The target is a signal peptide-containing protein from Acinetobacter.

Target sequence: MKSFLISGAFALSLFSTLANAEYYKVYIKRDDSNIYMDTQAKLIIKTKYCYEYIYGEEAILIYDKYSYSNQLIFKNGEKCDVDWIAVIQ

Starting nanobody, numbered sequentially along the chain: QWQLVESGGGLVQAGGSLRLSCTASGFTSGIPVTGWYRQTAGNEREWVAFIFRGGGTTYADSVEGRFTISRDNAKNTVYLQMNSLKPEDTAVYYCAALQGGRGIFGRFDYWGQGTPVTVSS

Computed backbone of the complex, before any changes:
């Protein structure tokens, strides 16, 4: 359920799309096209069409294991869709 | 079907060098991550170095500056050049590849059989 024309109901319906999302603070650097790596958390985050440069800085990973709406959010407010995440170890 | 075959391990004195090779058989174009792990006796495998599809590389702190990962696409081969070897580099070295995993949290799906490296003091 994506949207309603009633302002309050519209906002609540939009938020329910992300009800199971988890938010993770990650410290990432861009190691390749669409590749961001957090060596402390031991994650490789593969994005789609993501051009944001970052070198060992904080970002927010929005993750829902039942959804394709996972995102990487940078400090400048830019968002990139996540393709997949791998555990290094 | 992927297969990874390591070679180049052996016995070397401290301060010496070895080059490991990992050759992929089968069609493997577009693999996002290929790299090396190592395992010492009684410990879990630990990552050593990765090379990404676009040519970017990354290294574990313990080997940065001494080891270099590279790729020859014509030969479907990834190399680990190990210089300034120390006794603590003694391990079984495994080549590993990540196709993209299943779901969001994938793990490395393809592993070689390992090539032992012994660095004598």
């Amino acid at each position: 359920m994506k949207s309603f024309l009633i302002s309050g109901a519209f906002a609540l319906s939009l938020f329910s799309t992300l009800a199971n999302a988890e938010y993770y603070k990650v410290y990432i650097k861009r190691d390749d096209s669409n590749i961001y790596m957090d060596t402390q958390a031991k994650l490789i985050i593969k994005t789609k069409y993501c051009y944001e440069y970052i070198y060992g800085e904080e970002a927010i990973l929005i993750y829902d294991k039942y959804s394709y709406s996972n995102q990487l959010i940078f400090k400048n407010g830019e968002k990139c869709d996540v393709d997949w995440i791998a555990v290094i170890q | 079907q992927w297969q990874l075959v390591e070679s180049g391990g052996g016995l070397v004195q401290a301060g010496g060098s070895l080059r490991l090779s990992c050759t992929a058989s089968g069609f493997t174009s577009g693999i996002p991550v290929t790299g090396w792990y190592r395992q010492t006796a009684g410990n879990e495998r630990e990552w050593v170095a990765f090379i990404f599809r676009g040519g970017g590389t990354t290294y574990a702190d313990s080997v940065e500056g001494r080891f270099t990962i590279s790729r020859d696409n014509a030969k479907n081969t990834v190399y680990l050049q190990m210089n300034s070897l120390k006794p603590e580099d003694t391990a079984v070295y495994y080549c590993a590849a990540l196709q993209g995993g299943r779901g969001i949290f994938g793990r490395f799906d393809y592993w070689g059989q390992g090539t032992p490296v012994t660095v004598s003091s």

Every structure and binding outcome here is a computational prediction, and none comes from an assay.

Is Gly56 to His likely to make the binder stickier toward the target? No, likely less sticky, so the starting design remains the running best. Gly56, in the binder's CDR2 loop, makes a backbone hydrogen bond to target Asp32. With histidine there is no reliable pose, so crowding by the larger side chain is only a guess.

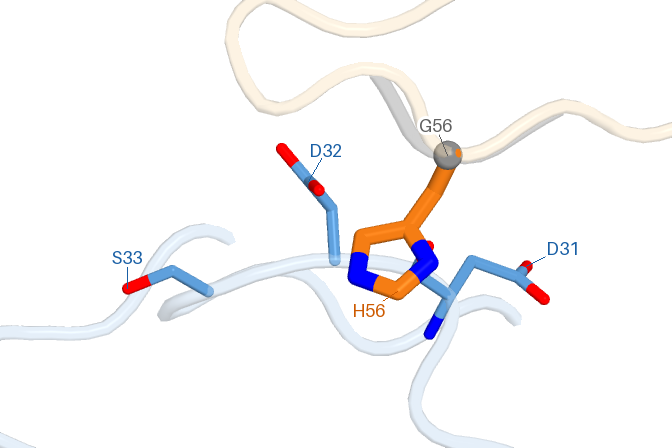
Gly56 to His, overlaid on the earlier pose, with the old residue gray, the new one orange, and target Asp31, Asp32 and Ser33 blue. In every panel, a dashed line is a polar contact in that particular model; some don't hold up in repeat predictions, and the text doesn't count them.

Does binding get worse or better with Gly54 to Lys and Ile104 to Val? Much worse, most likely. The binder's Gly54 also bonds to target Asp32 through its backbone, while Ile104 in CDR3 rests against target Tyr63 and Ile85 and pairs backbones with the latter. The shorter valine may lose some packing, but the variant cannot be placed with confidence, and either mutation could be responsible.

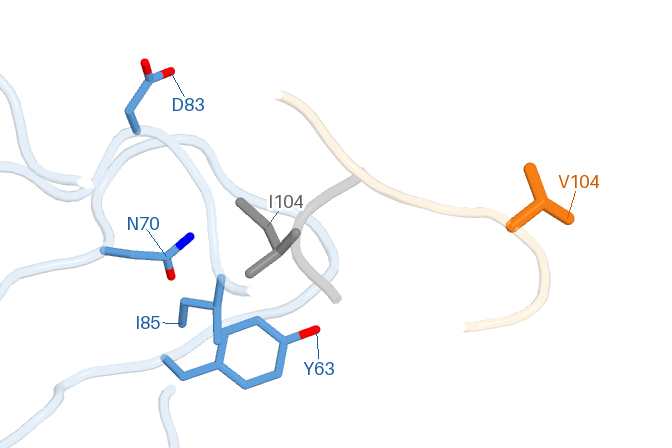
Ile104 to Val, overlaid on the earlier pose near target Tyr63 and Ile85.

How does predicted affinity change with Pro32 to Val, Phe50 to Met, Gly56 to Lys and Arg107 to His? It falls sharply. In the running best, Pro32 in CDR1 touches target Trp84, Phe50 in CDR2 covers target Met37 and Ile88, and Arg107 in CDR3 only grazes the surface. Flexible methionine may be a poor substitute for a ring on that greasy patch, though no dependable pose emerges to separate the effects.

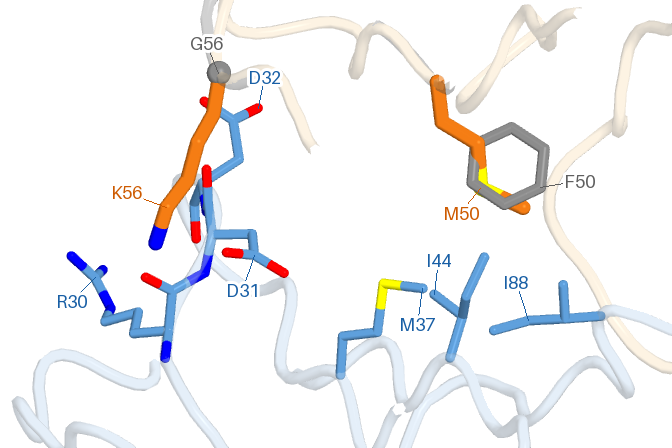
Phe50 to Met and Gly56 to Lys, overlaid on the earlier pose near target Asp32, Met37 and Ile88.

Are Phe50 to Gly, Gly55 to Leu, Gly56 to Tyr and Leu98 to Val likely to make the binder stickier? No, likely far less sticky. This variant removes the Phe50 ring, adds bulk beside target Asp32 and shortens a CDR3 side chain that lies against target Trp84 and Ala86. Its pose is uncertain, and both lost packing and crowding could contribute.

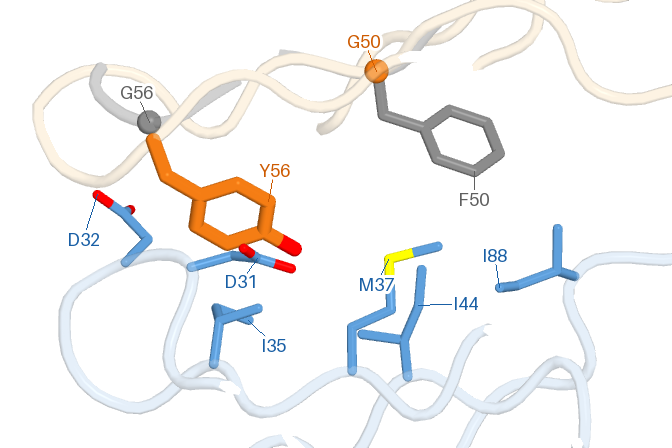
Gly56 to Tyr and Phe50 to Gly, overlaid on the earlier pose near target Asp32, Met37 and Ile88.

Is binding worse or better with Phe52 to Pro? Far worse, most likely. The binder's Phe52 lays its ring across target Asp31, Asp32 and Ile35. Proline offers much less surface and constrains the CDR2 backbone, either of which might explain why no convincing pose is found.

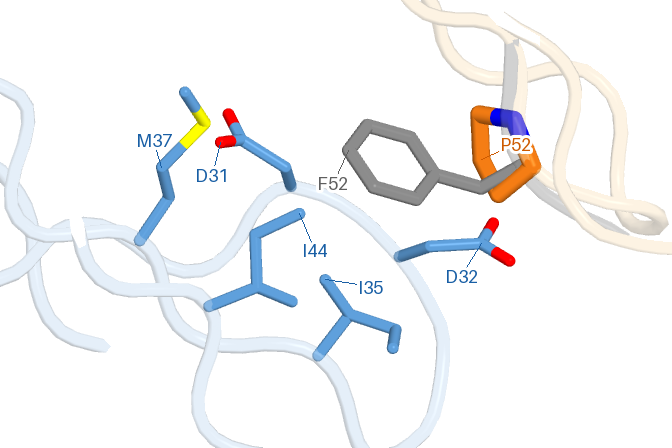
Phe52 to Pro, overlaid on the earlier pose near target Asp31, Asp32 and Ile35.

What happens to predicted affinity with Phe50 to Thr and Arg107 to Gly? It drops steeply. Small, polar threonine seems ill suited to covering target Met37 and Ile88, whereas the binder's Arg107 only brushes target Val87 and Gln89. That points toward position 50, but the pose is unresolved, and glycine might also loosen CDR3.

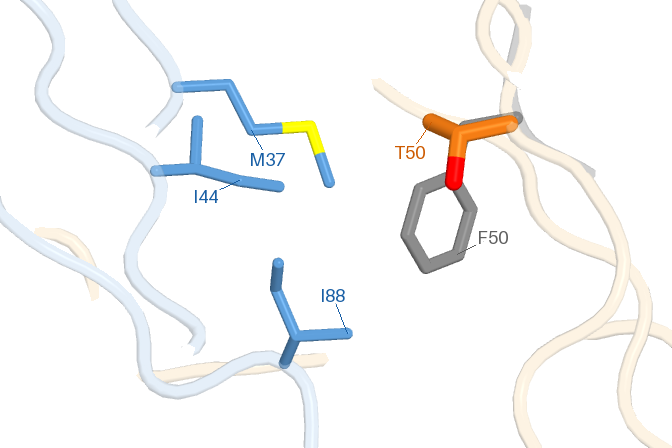
Phe50 to Thr, overlaid on the earlier pose near target Met37, Ile44 and Ile88.

Is Gly106 to Leu likely to make the binder stickier? Yes, likely stickier, and this variant becomes the running best. Gly106 in CDR3 forms backbone hydrogen bonds with target Ile85 and Val87, both in a strand. Leucine keeps them and adds packing against target Trp84 and Ala86. Burying that nonpolar surface apparently outweighs the contacts lost between binder Leu98 and target Ala86, and between binder Phe105 and target Ile85.

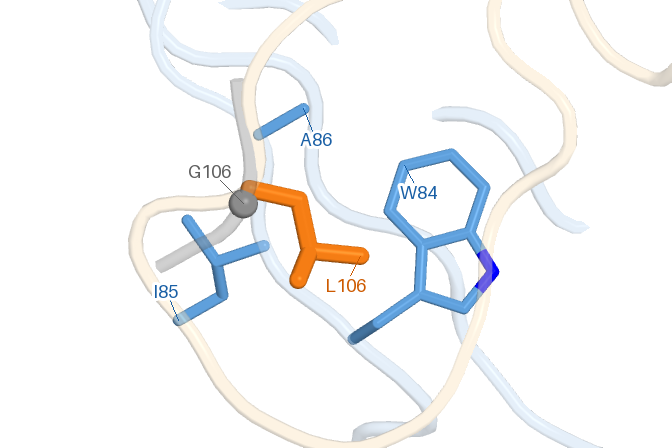
Gly106 to Leu beside target Trp84, Ile85 and Ala86.

Does binding get worse or better with Thr58 to Met and Gly101 to Val? Much worse, most likely. In the running best, Thr58 in CDR2 hydrogen-bonds to target Lys29 and touches target Met37, while Gly101 in CDR3 skims target Asp83 and Trp84. Methionine lacks threonine's hydroxyl, and valine could restrict the loop, but there is no trustworthy pose to check either idea.

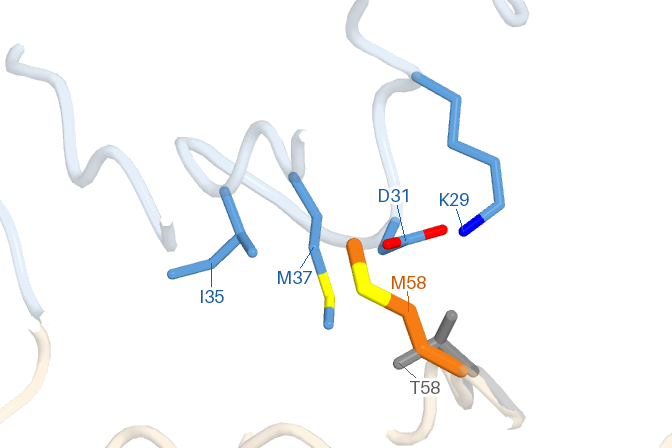
Thr58 to Met, overlaid on the earlier pose near target Lys29 and Met37.

How does predicted affinity respond to Phe50 to Thr, Phe52 to Tyr, Ile104 to Lys and Phe105 to Tyr? It falls a long way. Each mutation makes a hydrophobic contact residue more polar, including the binder's Phe105, which sits on target Val87. Poorer coverage of target Met37, Ile44, Ile85 and Ile88 is plausible, although the variant has no reliable pose and no single mutation can be blamed.

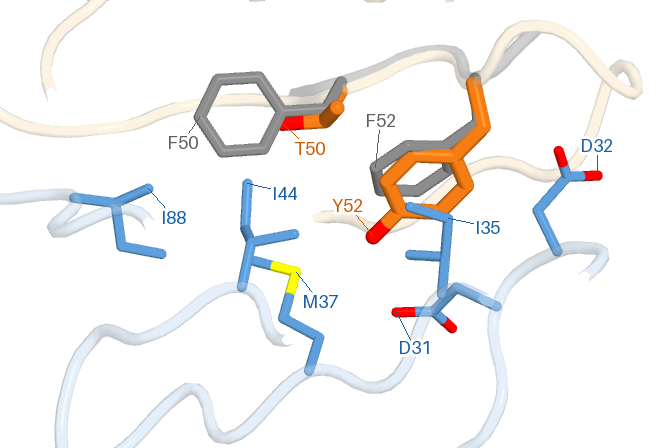
Phe52 to Tyr and Phe50 to Thr, overlaid on the earlier pose near target Ile35, Met37, Ile44 and Ile88.

Are Gly30 to Ser and Gly55 to Lys likely to make the binder stickier? Yes, likely stickier, and both join the running best. Binder position 30 in CDR1 has no lasting target contact before or after, and position 55 stays at the fringe of target Asp32. Binder Leu98 regains its contact with target Ala86. Lysine's positive charge may suit the acidic neighborhood, but the mutated residues' contacts do not explain the gain.

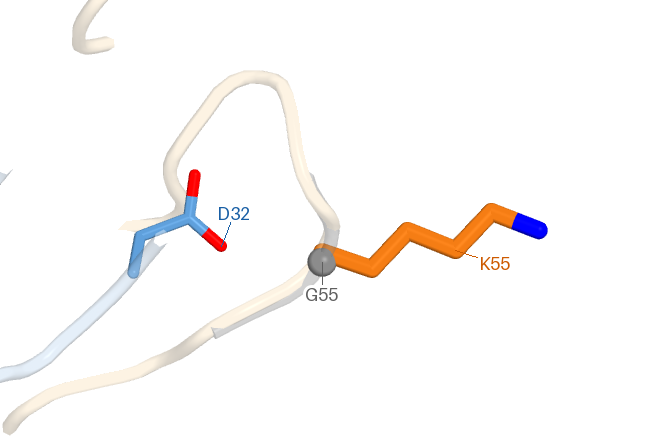
Gly55 to Lys beside target Asp32.

Is binding worse or better with Ser30 to Gly, Pro32 to Leu, Arg53 to Ser and Phe105 to Leu? Far worse, most likely, so none is kept. Binder position 30 stays clear of the target, Leu32 still meets target Trp84, and position 53 still grazes target Asp32. Leu105 lies against target Ile85 and Val87. Backbone bonding to Ile85 moves from binder positions 103 and 105 to Ile104, and binder Phe52 replaces Val33 against target Ile44. These exchanges do not clearly explain so large a loss.

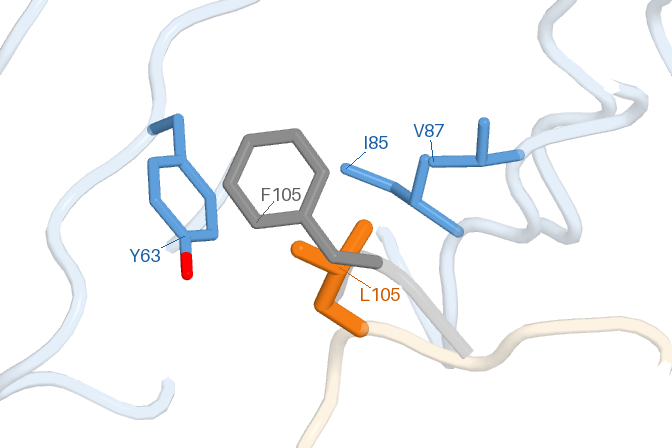
Phe105 to Leu beside target Tyr63, Ile85 and Val87.

What happens to predicted affinity with Pro32 to Leu, Gly100 to Arg, Gly101 to Arg and Phe105 to Leu? It rises, and all four enter the running best. Where the binder's Gly100 hardly reached target Trp84, Arg100 packs against it and hydrogen-bonds to the backbone of target Asp83. Arginine's long chain and flat, charged tip suit both jobs. Arg101 finds no stable partner, and the leucines touch the same residues as in the previous variant. Arg100 is therefore a plausible source of the gain, though it is never tested alone.

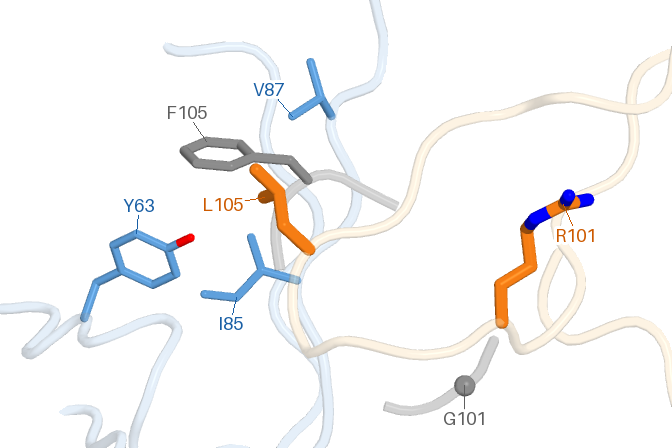
Phe105 to Leu and Gly101 to Arg, with target Tyr63, Ile85 and Val87.

Is Gly54 to His likely to make the binder stickier? No, likely about unchanged, and the running best keeps its glycine. Histidine preserves the backbone hydrogen bond to target Asp32 and adds a contact with target Ser33. There seems to be room for a side chain here, but little reward for this one.

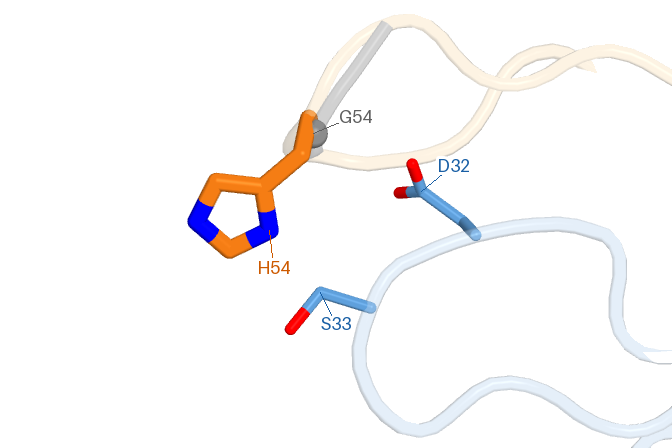
Gly54 to His beside target Asp32 and Ser33.

Does binding get worse or better with Gly54 to Thr and Gly56 to Tyr? Worse, most likely. The binder's Tyr56 hydrogen-bonds to target Asp31 and spreads over target Asp31, Asp32, Ile35 and Ile44. However, Thr54 loses steady contact, and neither position keeps its backbone bond to Asp32. Some packing by binder Val33, Trp47 and Phe52 also disappears, so the new contacts may not repay what they displace.

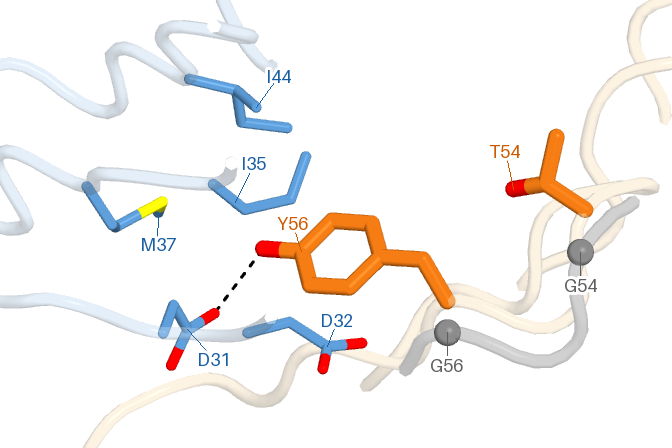
Gly56 to Tyr and Gly54 to Thr near target Asp31, Asp32 and Ile35, with the old binder overlaid on the new pose.

How does predicted affinity change with Phe52 to Tyr, Arg53 to Tyr, Gly54 to Ser and Arg107 to Ser? It holds roughly steady, and the running best stands. The binder's Tyr52 keeps a ring against target Ile35 and Ile44 and adds a hydrogen bond to target Asp31. Ser54 bonds to target Asp32, while positions 53 and 107 make little or no contact. The polar gains may be offset as binder Val33 leaves target Trp84 and binder Trp47 leaves target Thr39.

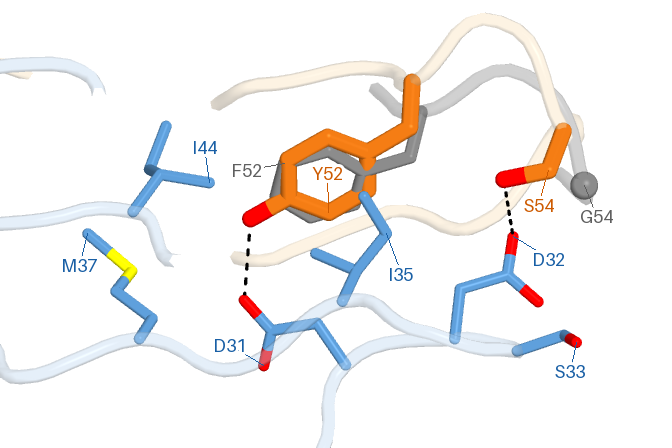
Phe52 to Tyr and Gly54 to Ser beside target Asp31, Asp32, Ile35 and Ile44.

Are Gly56 to His and Ile104 to His likely to make the binder stickier? No, likely less sticky. Like tyrosine before it, His56 bonds to target Asp31 while giving up the backbone bond to target Asp32. His104 keeps its backbone pairing with target Ile85, but trades packing on target Tyr63, Asn70 and Trp84 for contact with Tyr68 and a bond to the backbone of Ser67. Gly56 to His was unfavorable alone in the starting design, so it probably contributes here.

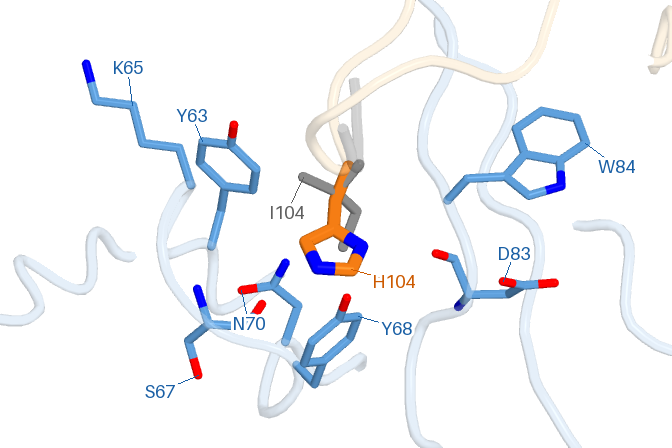
Ile104 to His among target Tyr63, Ser67, Tyr68, Asn70 and Trp84.

Is binding worse or better with Phe50 to Trp? Much worse, most likely. The binder's Phe50 nestles against target Met37, Ile44 and Ile88, and tryptophan leaves no credible pose. Since both residues are aromatic, the result suggests a snug site where size and shape matter.

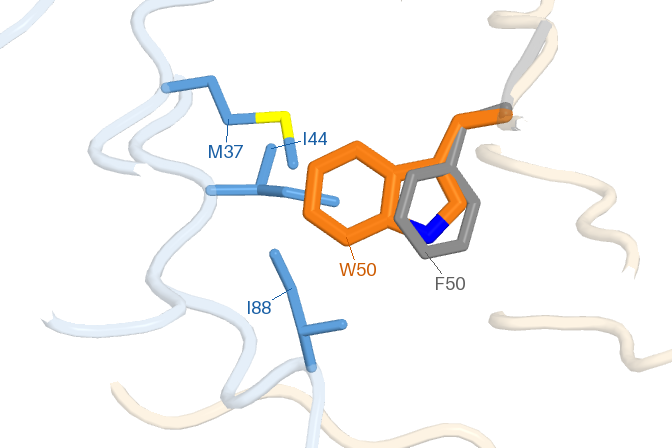
Phe50 to Trp, overlaid on the earlier pose near target Met37, Ile44 and Ile88.

What happens to predicted affinity with Val33 to Ile and Lys55 to Gly? It falls sharply, and neither mutation is kept. Val33 in CDR1 rests on target Trp84, whereas isoleucine only brushes target Ile44. The binder shifts, gaining CDR3 contacts while its Tyr37, Trp47 and Phe50 lose packing on target Ile88, Thr39 and Met37, respectively. Extra bulk at position 33, lost charge near target Asp32, or both could be responsible.

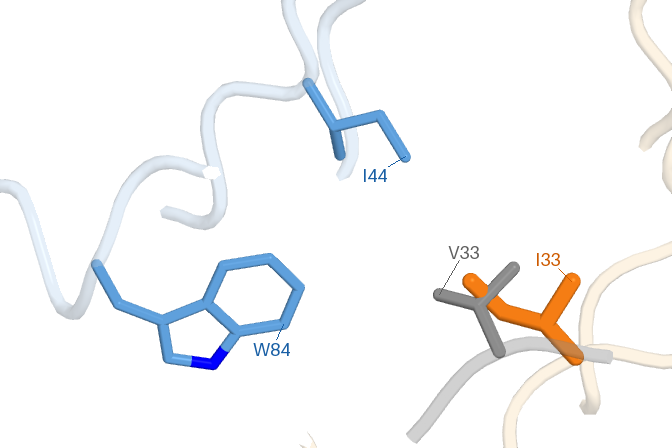
Val33 to Ile, with target Ile44 and Trp84.

The overall best design carries Gly30 to Ser, Pro32 to Leu, Gly55 to Lys, Gly100 to Arg, Gly101 to Arg, Phe105 to Leu and Gly106 to Leu. It is predicted to bind far better than the start, with a confidently modelled interface.

Its sequence: QWQLVESGGGLVQAGGSLRLSCTASGFTSSILVTGWYRQTAGNEREWVAFIFRGKGTTYADSVEGRFTISRDNAKNTVYLQMNSLKPEDTAVYYCAALQRRRGILLRFDYWGQGTPVTVSS

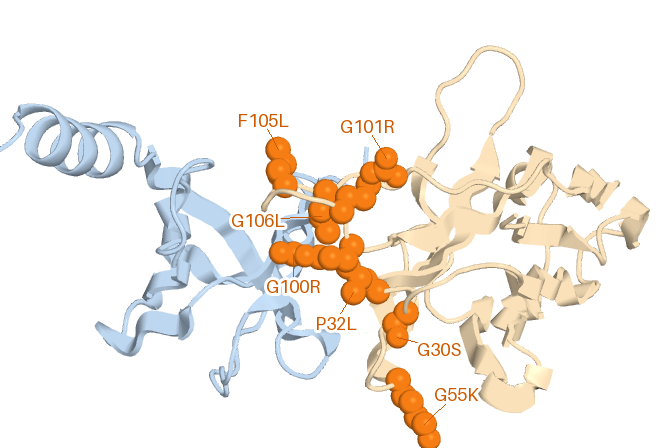
The final complex, with the target pale blue, the binder pale orange and side chains that differ from the start as orange spheres.

The predictions favor a binder whose CDR3 pairs its backbone with target Ile85 and Val87 and covers that strand with hydrophobic side chains at positions 98, 104, 105 and 106. Leu106 has the clearest support, because it helps as a single mutation. It joins binder Leu32, Val33, Leu98, Arg100 and Ile104 around target Trp84.

They also favor aromatic residues over target Ile35, Met37, Ile44 and Ile88, supplied by binder Tyr37, Trp47, Phe50, Phe52 and Phe108. Every variant replacing Phe50 fares far worse, while position 52 appears to accept tyrosine but not proline. Near target Asp32, the preferred binder keeps Gly56 and its backbone bond, and position 54 can take histidine or serine with a bond to Asp32 intact. Ser30 and Lys55 help as a pair, for uncertain reasons.

The changes to avoid, on these predictions, are resizing Phe50, removing the ring at position 52 and adding bulk at position 56. Replacing binder Val33, Thr58 or Ile104 also looks risky, although that evidence comes only from combined mutations.